Biochemist: What surface of the target does this nanobody cover? The target is a bacterial DUF6429 domain-containing protein.

Target sequence: MPIDAAVLALLRLTLHDGRRAWKGFDWDIMDRLHRKGWITDPVGKAKSFAFTDEGLERSEQLLQQLFGKGDEPET

Starting nanobody, numbered sequentially along the chain: QWQLVESGGGLVQAGGSLRLSCTASGFTVSDFYLGWYRQTAGNEREWVAFIFIDGRTGYADSVEGRFTISRDNAKNTVYLQMNSLKPEDTAVYYCAAIRLDYYPLRMYLYWGQGTPVTVSS

Structural biologist: Its CDR3 loop covers a hydrophobic patch around target L10, L13, L66 and F67. CDR2 meets target W22 and F25, while the framework reaches the polar target residues H16, R20 and K47. All structures and binding outcomes here are computer predictions, not measurements. Each variant is compared with the reference, the best design so far.

Biochemist: What does L109A do in the binder's CDR3?

Structural biologist: L109 rests against target F67. Predicted affinity increases, and this variant becomes the reference. Alanine keeps the contact, perhaps with less crowding.

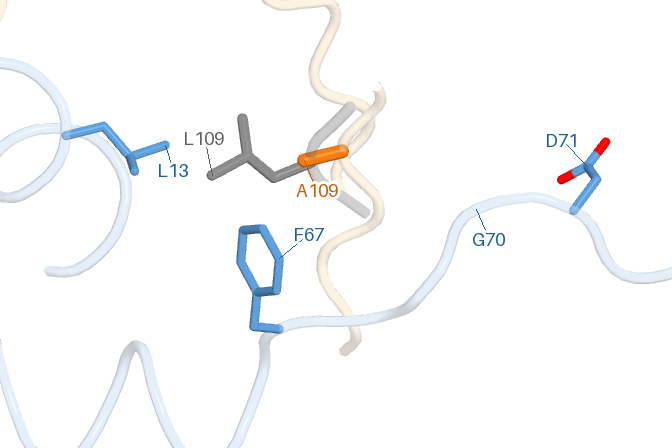
L109A near target L13 and F67, with the old side chain gray, the new one orange and target residues blue. Throughout, dashed lines are the polar contacts of just the one model drawn; the text follows the consensus of the predictions, so the two can differ.

Biochemist: And R56V, in CDR2?

Structural biologist: R56 hydrogen-bonds to the backbone of target G24. The change is predicted to be tolerated, and the reference stays. Valine meets target W22 instead, and binder W111 reaches target P73, possibly offsetting the lost bond.

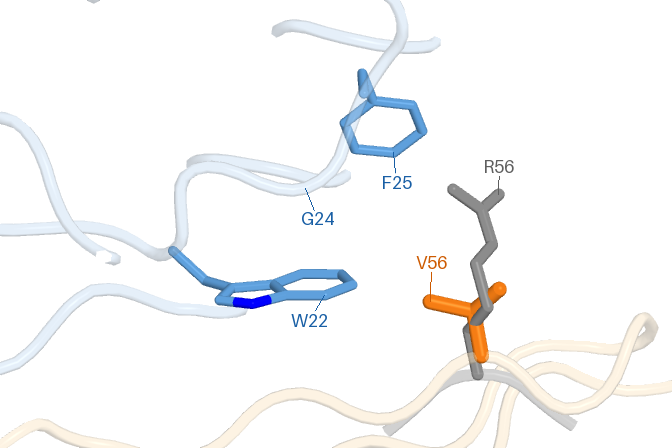
R56V beside target W22, G24 and F25.

Biochemist: What about P104Y?

Structural biologist: This CDR3 proline has no stable target contact. Predicted affinity falls. Tyrosine finds no partner either, and binder L105 loses target L66, so proline may help shape the loop.

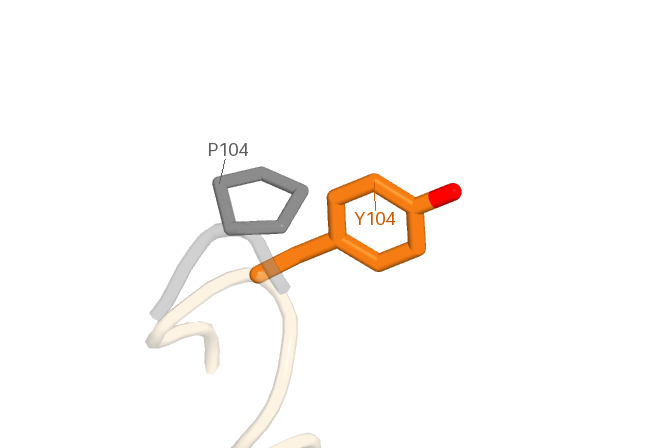
P104Y, with no target residue close enough to show.

Biochemist: And I98L+R99K+Y110D, all in CDR3?

Structural biologist: I98 sits against target L13, R99 has no lasting contact, and Y110 grazes target D71. The variant is less likely to bind, by the model. It cannot be placed reliably, so contacts cannot explain why.

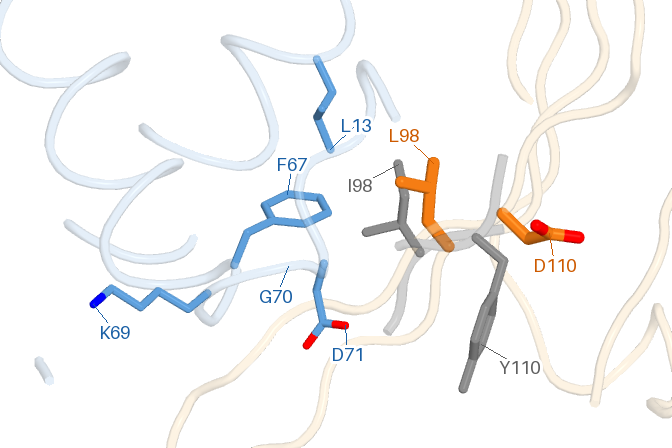
I98L+Y110D near target L13, F67 and D71.

Biochemist: How does F50L+G58L+Y108L fare?

Structural biologist: In CDR2, F50 covers target L13 and T14, and G58 brushes target W22; in CDR3, Y108 skims target G70 and D71. Predicted affinity falls sharply. The binding arrangement is uncertain, and no single change can be blamed.

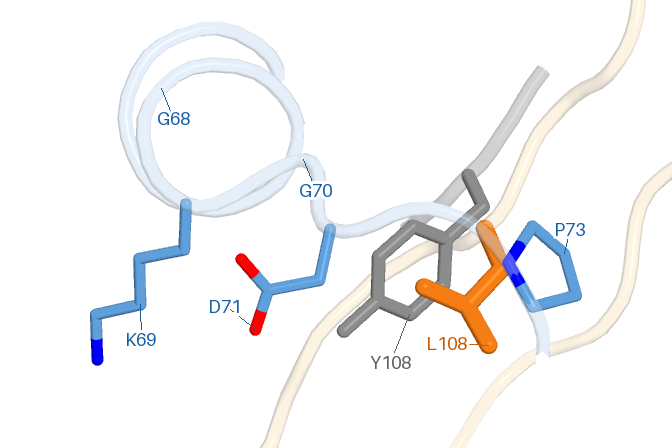
Y108L near target G70, D71 and P73.

Biochemist: What about R99K alone?

Structural biologist: R99 has no regular partner on the target. Predicted affinity is essentially unchanged, so the reference stays. Lysine has no partner either, and its neutrality suggests the earlier loss involved I98L, Y110D or both.

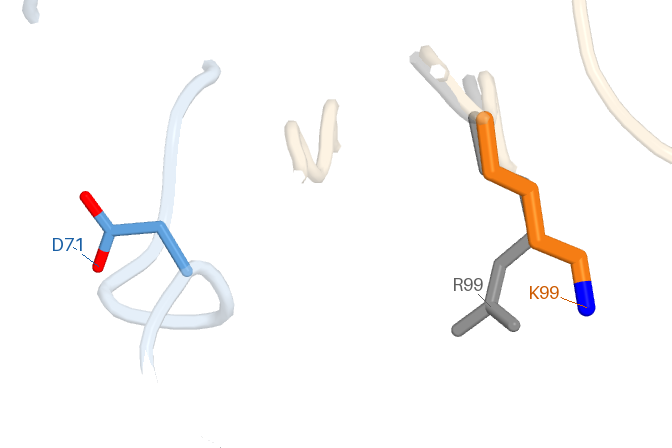
R99K with target D71.

Biochemist: And F50V+Y102I+A109W?

Structural biologist: F50 contacts target L13 and T14, CDR3's Y102 meets target A6, and A109 meets target F67. The variant is predicted to bind more weakly. Valine contacts target W22, isoleucine disengages, and tryptophan spans target L13 and F67. That added contact may not repay the packing lost elsewhere.

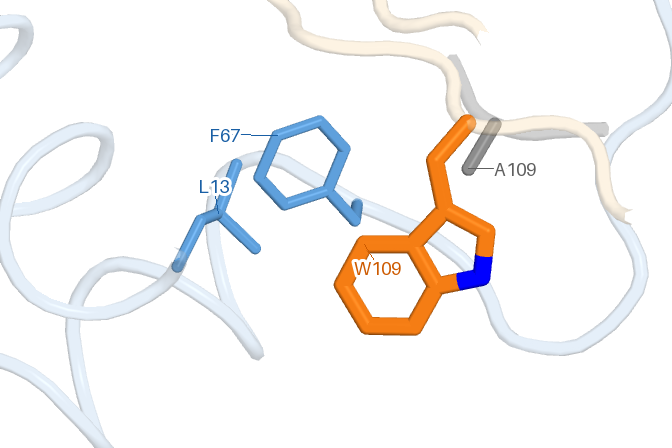
A109W beside target L13 and F67.

Biochemist: What does Y102L do?

Structural biologist: Y102 leans on target A6. Predicted affinity holds about level, leaving the reference unchanged. Leucine only grazes that alanine, but binder L105 gains target A5 and A6, which may compensate.

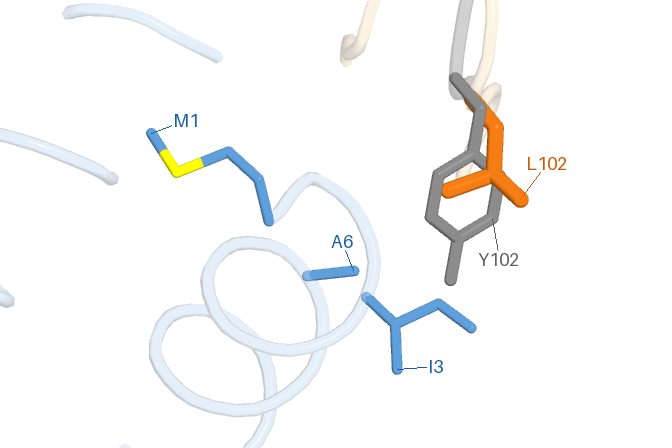
Y102L near target M1, I3 and A6.

Biochemist: And R99H+L105Y+Y108N, in CDR3?

Structural biologist: R99 lacks a stable contact, L105 rests on target L66, and Y108 brushes target G70 and D71. Predicted affinity decreases. Histidine stays unengaged, Y105 reaches target P2, A6 and L66, and asparagine skims target F67. Binder M107 gains target A9, while binder Y102 loses target A6. These mixed shifts give no clear cause.

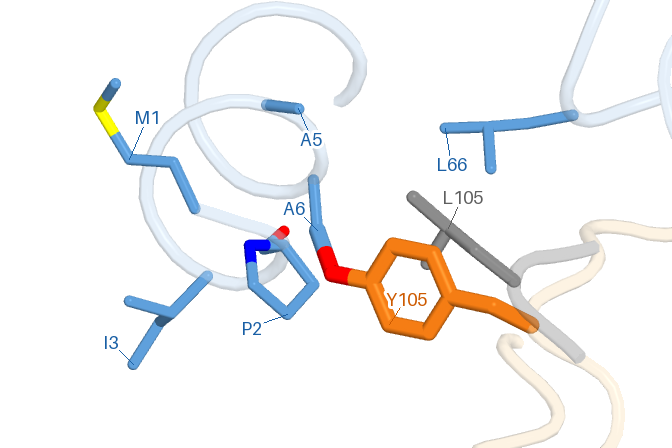
L105Y among target P2, A6 and L66.

Biochemist: What happens with G58W+M107Q+A109E?

Structural biologist: G58 grazes target W22, and A109 touches target F67. CDR3's M107 nestles among target L10, L13, L66 and F67, with a backbone hydrogen bond to that L66. The variant is far less likely to bind, by the model, and has no dependable placement. Polar side chains may suit this hydrophobic patch poorly, though bulk at binder position 58 could also matter.

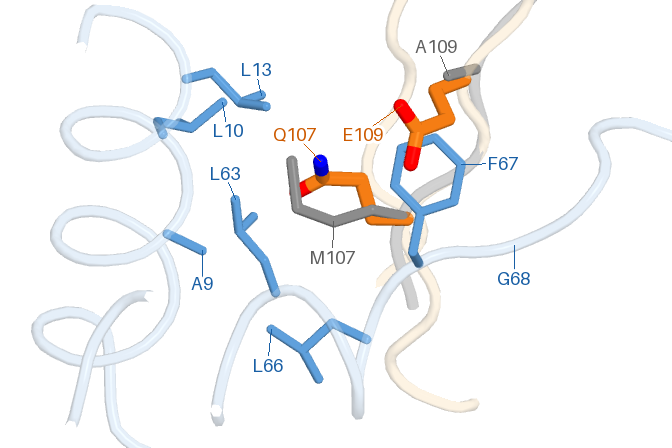
M107Q+A109E, laid onto the earlier design's pose, near target L10, L13, L66 and F67.

Biochemist: And Y33I+Y102R+L105P?

Structural biologist: CDR1's Y33 contacts target L10, while Y102 and L105 contact target A6 and L66, respectively. Predicted affinity rises greatly, making this the reference. R102 lies against target M1, I3 and A6, and hydrogen-bonds to that methionine's backbone through both its own backbone and its side chain. Binder P105 and L100 also meet target M1, while I33 only brushes target L10. Binder R56 and E64 gain packing against target W22 and K47, respectively. Gripping the target's N-terminus probably explains the gain, though this variant cannot separate the changes.

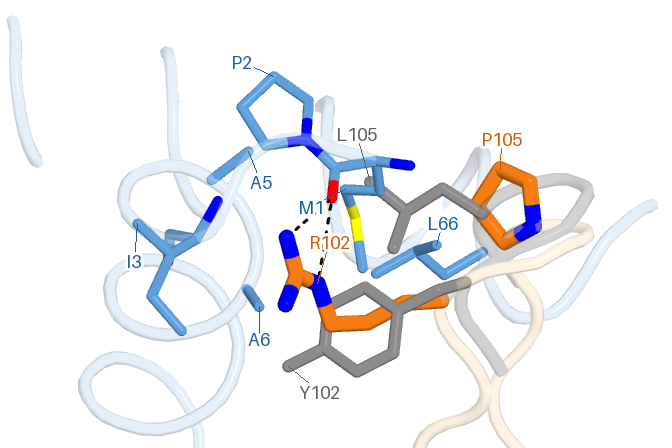
Y102R+L105P near target M1, I3, A6 and L66.

Biochemist: What about L100I, in CDR3?

Structural biologist: L100 touches target M1, A6 and L10. Predicted affinity falls steeply. Isoleucine keeps only target L10, and binder R102 loses its bonds and packing with target M1. Branching closer to the backbone may distort the loop's fit.

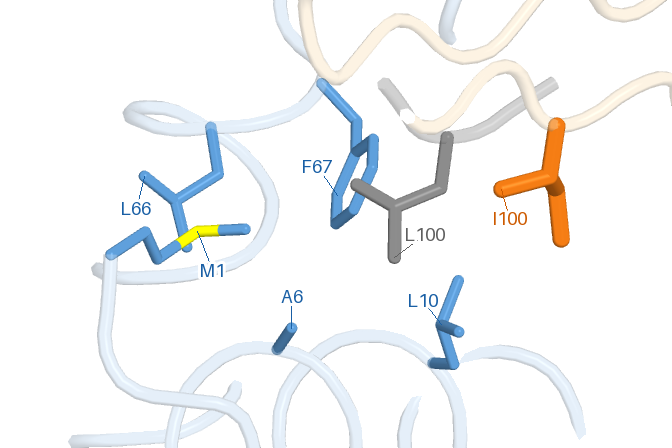
L100I near target M1, A6 and L10.

Biochemist: And D101V+R102D+Y103M?

Structural biologist: D101 and Y103 graze target M1, flanking R102 and its hold on the N-terminus. The set is predicted to be very damaging. None of the new residues keeps a stable contact; binder L100 loses target M1 and A6, and binder R56 loses target W22. Aspartate may be too short and too differently charged to replace arginine, but its effect is not isolated.

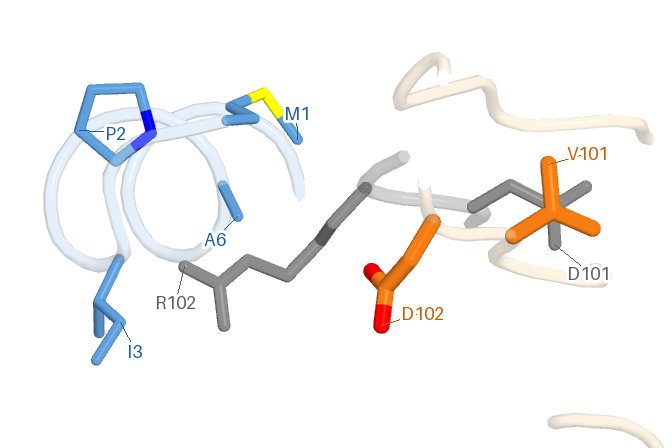
D101V+R102D near target M1, I3 and A6.

Biochemist: How does F50M fare?

Structural biologist: F50 presses against target L13 and T14. The variant is predicted to bind more tightly and becomes the reference. Methionine touches both only lightly, while binder R56 loses target W22 and binder L100 loses target M1. The contacts do not explain the gain; a flexible side chain might relieve strain.

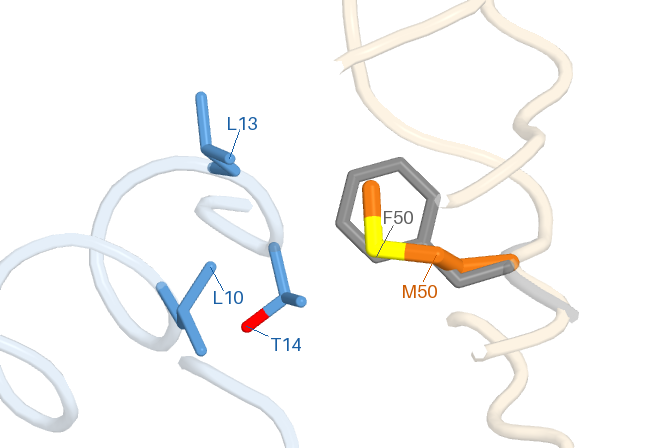
F50M beside target L10, L13 and T14.

Biochemist: What about R102Y, back to the starting residue?

Structural biologist: R102 bonds to target M1 and also contacts target I3 and A6. Predicted affinity decreases sharply. Tyrosine retains only packing against target M1. Binder L100 trades target A6 and L66 for M1, and binder M50 gains target T14. This single change shows that arginine matters in the model, probably through its hydrogen bonds.

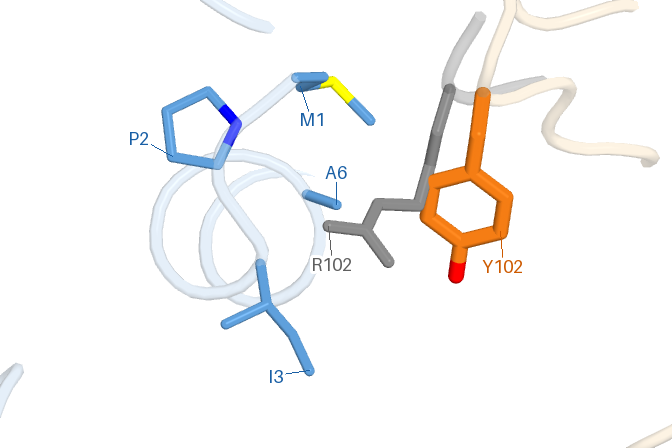
R102Y near target M1, I3 and A6.

Biochemist: And P105V?

Structural biologist: P105 rests on target M1. The variant is predicted to bind much more weakly. Valine touches target M1 and L66, and binder M107 gains target L10, but binder L100 loses target A6, L10 and L66. Proline's constrained backbone may keep that leucine seated.

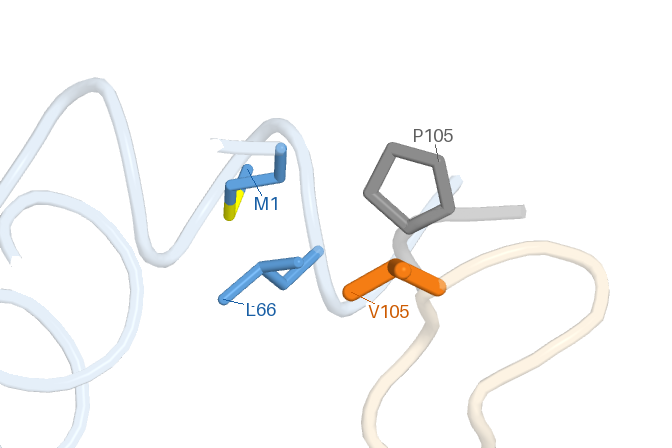
P105V beside target M1 and L66.

Biochemist: What does F52H do in CDR2?

Structural biologist: F52 lies against target W22 and F25. Predicted affinity falls. Histidine keeps both partners, binder I33 gains target L10, and binder M50 gains target T14 and W22. Contacts alone do not explain the loss, but a more polar ring may suit this aromatic patch less well.

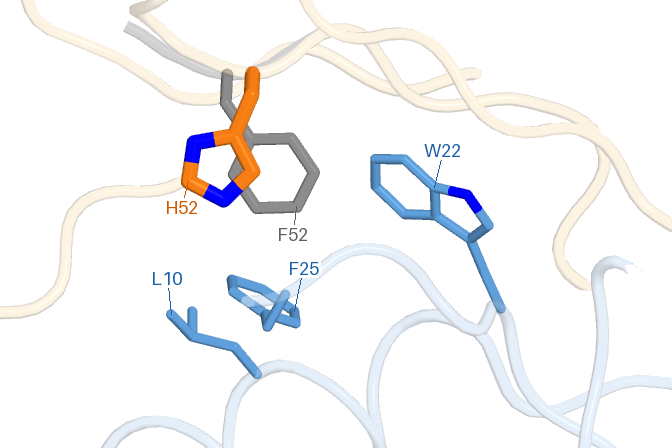
F52H near target L10, W22 and F25.

Biochemist: And R102W?

Structural biologist: R102 spans target M1, I3 and A6. The change is predicted to be damaging. Tryptophan covers target M1 and A6 without the hydrogen bonds. Binder L100 swaps target A6 for M1, and binder M107 gains target A9 and L10. Packing apparently cannot replace arginine's bonds.

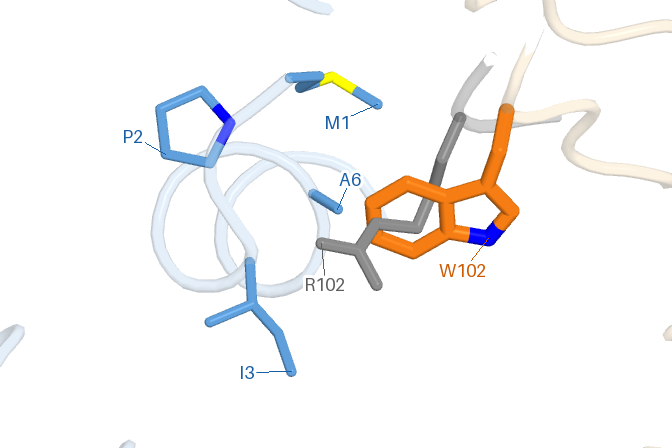
R102W near target M1, I3 and A6.

Biochemist: What about T57A+G58I+R102W?

Structural biologist: CDR2's T57 and G58 skim target W22, while R102 holds the target's N-terminus. Predicted affinity falls greatly. The binder shifts: alanine has no stable contact, isoleucine meets target W22, and tryptophan moves to target L10 and F67. Binder W47 gains a backbone bond to target L15, but binder E46, F52 and R56 lose target H16, F25 and G24, respectively. Bulk at binder position 58 may force the shift, though it never appears alone.

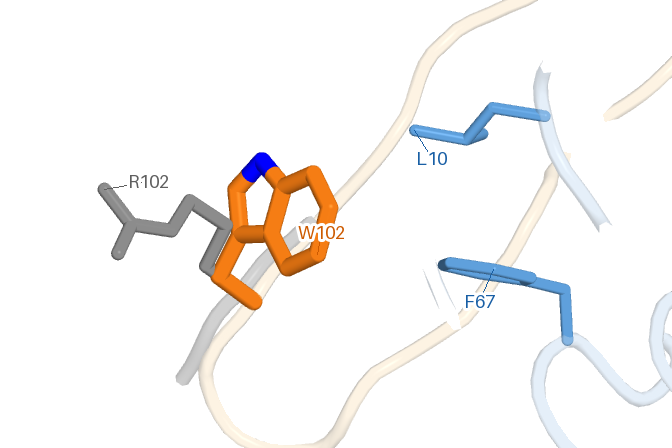
R102W near target L10 and F67, with the old binder laid onto the new pose.

Biochemist: Which design is best overall?

Structural biologist: The one carrying Y33I+F50M+Y102R+L105P+L109A. It is predicted to bind far more tightly than the starting nanobody, with a confidently modelled interface.

Final sequence: QWQLVESGGGLVQAGGSLRLSCTASGFTVSDFILGWYRQTAGNEREWVAMIFIDGRTGYADSVEGRFTISRDNAKNTVYLQMNSLKPEDTAVYYCAAIRLDRYPPRMYAYWGQGTPVTVSS

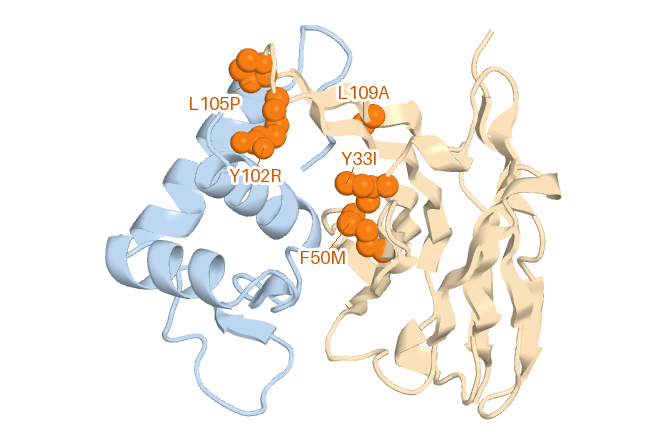
The final complex, with the target pale blue, the binder pale orange and side chains that differ from the start as orange spheres.

Biochemist: So what does this target want from a binder?

Structural biologist: The predictions favor a CDR3 that holds the target's N-terminus with R102 and covers the hydrophobic patch with I98, L100 and M107, probably shaped by prolines at 104 and 105. They also favor a small alanine at binder position 109, a flexible methionine at 50, and phenylalanine at 52 against the target's aromatic rings.

Binder W47 adds packing, and binder D61, E64 and R106 form salt bridges with target R20, K47 and D71, respectively, although no variant tests these positions.

By the model, avoid aromatic replacements for binder R102, isoleucine at 100, histidine at 52 and loss of either proline. Bulk at 58 and polar residues at 107 or 109 also look unfavorable, but that evidence comes only from combined changes.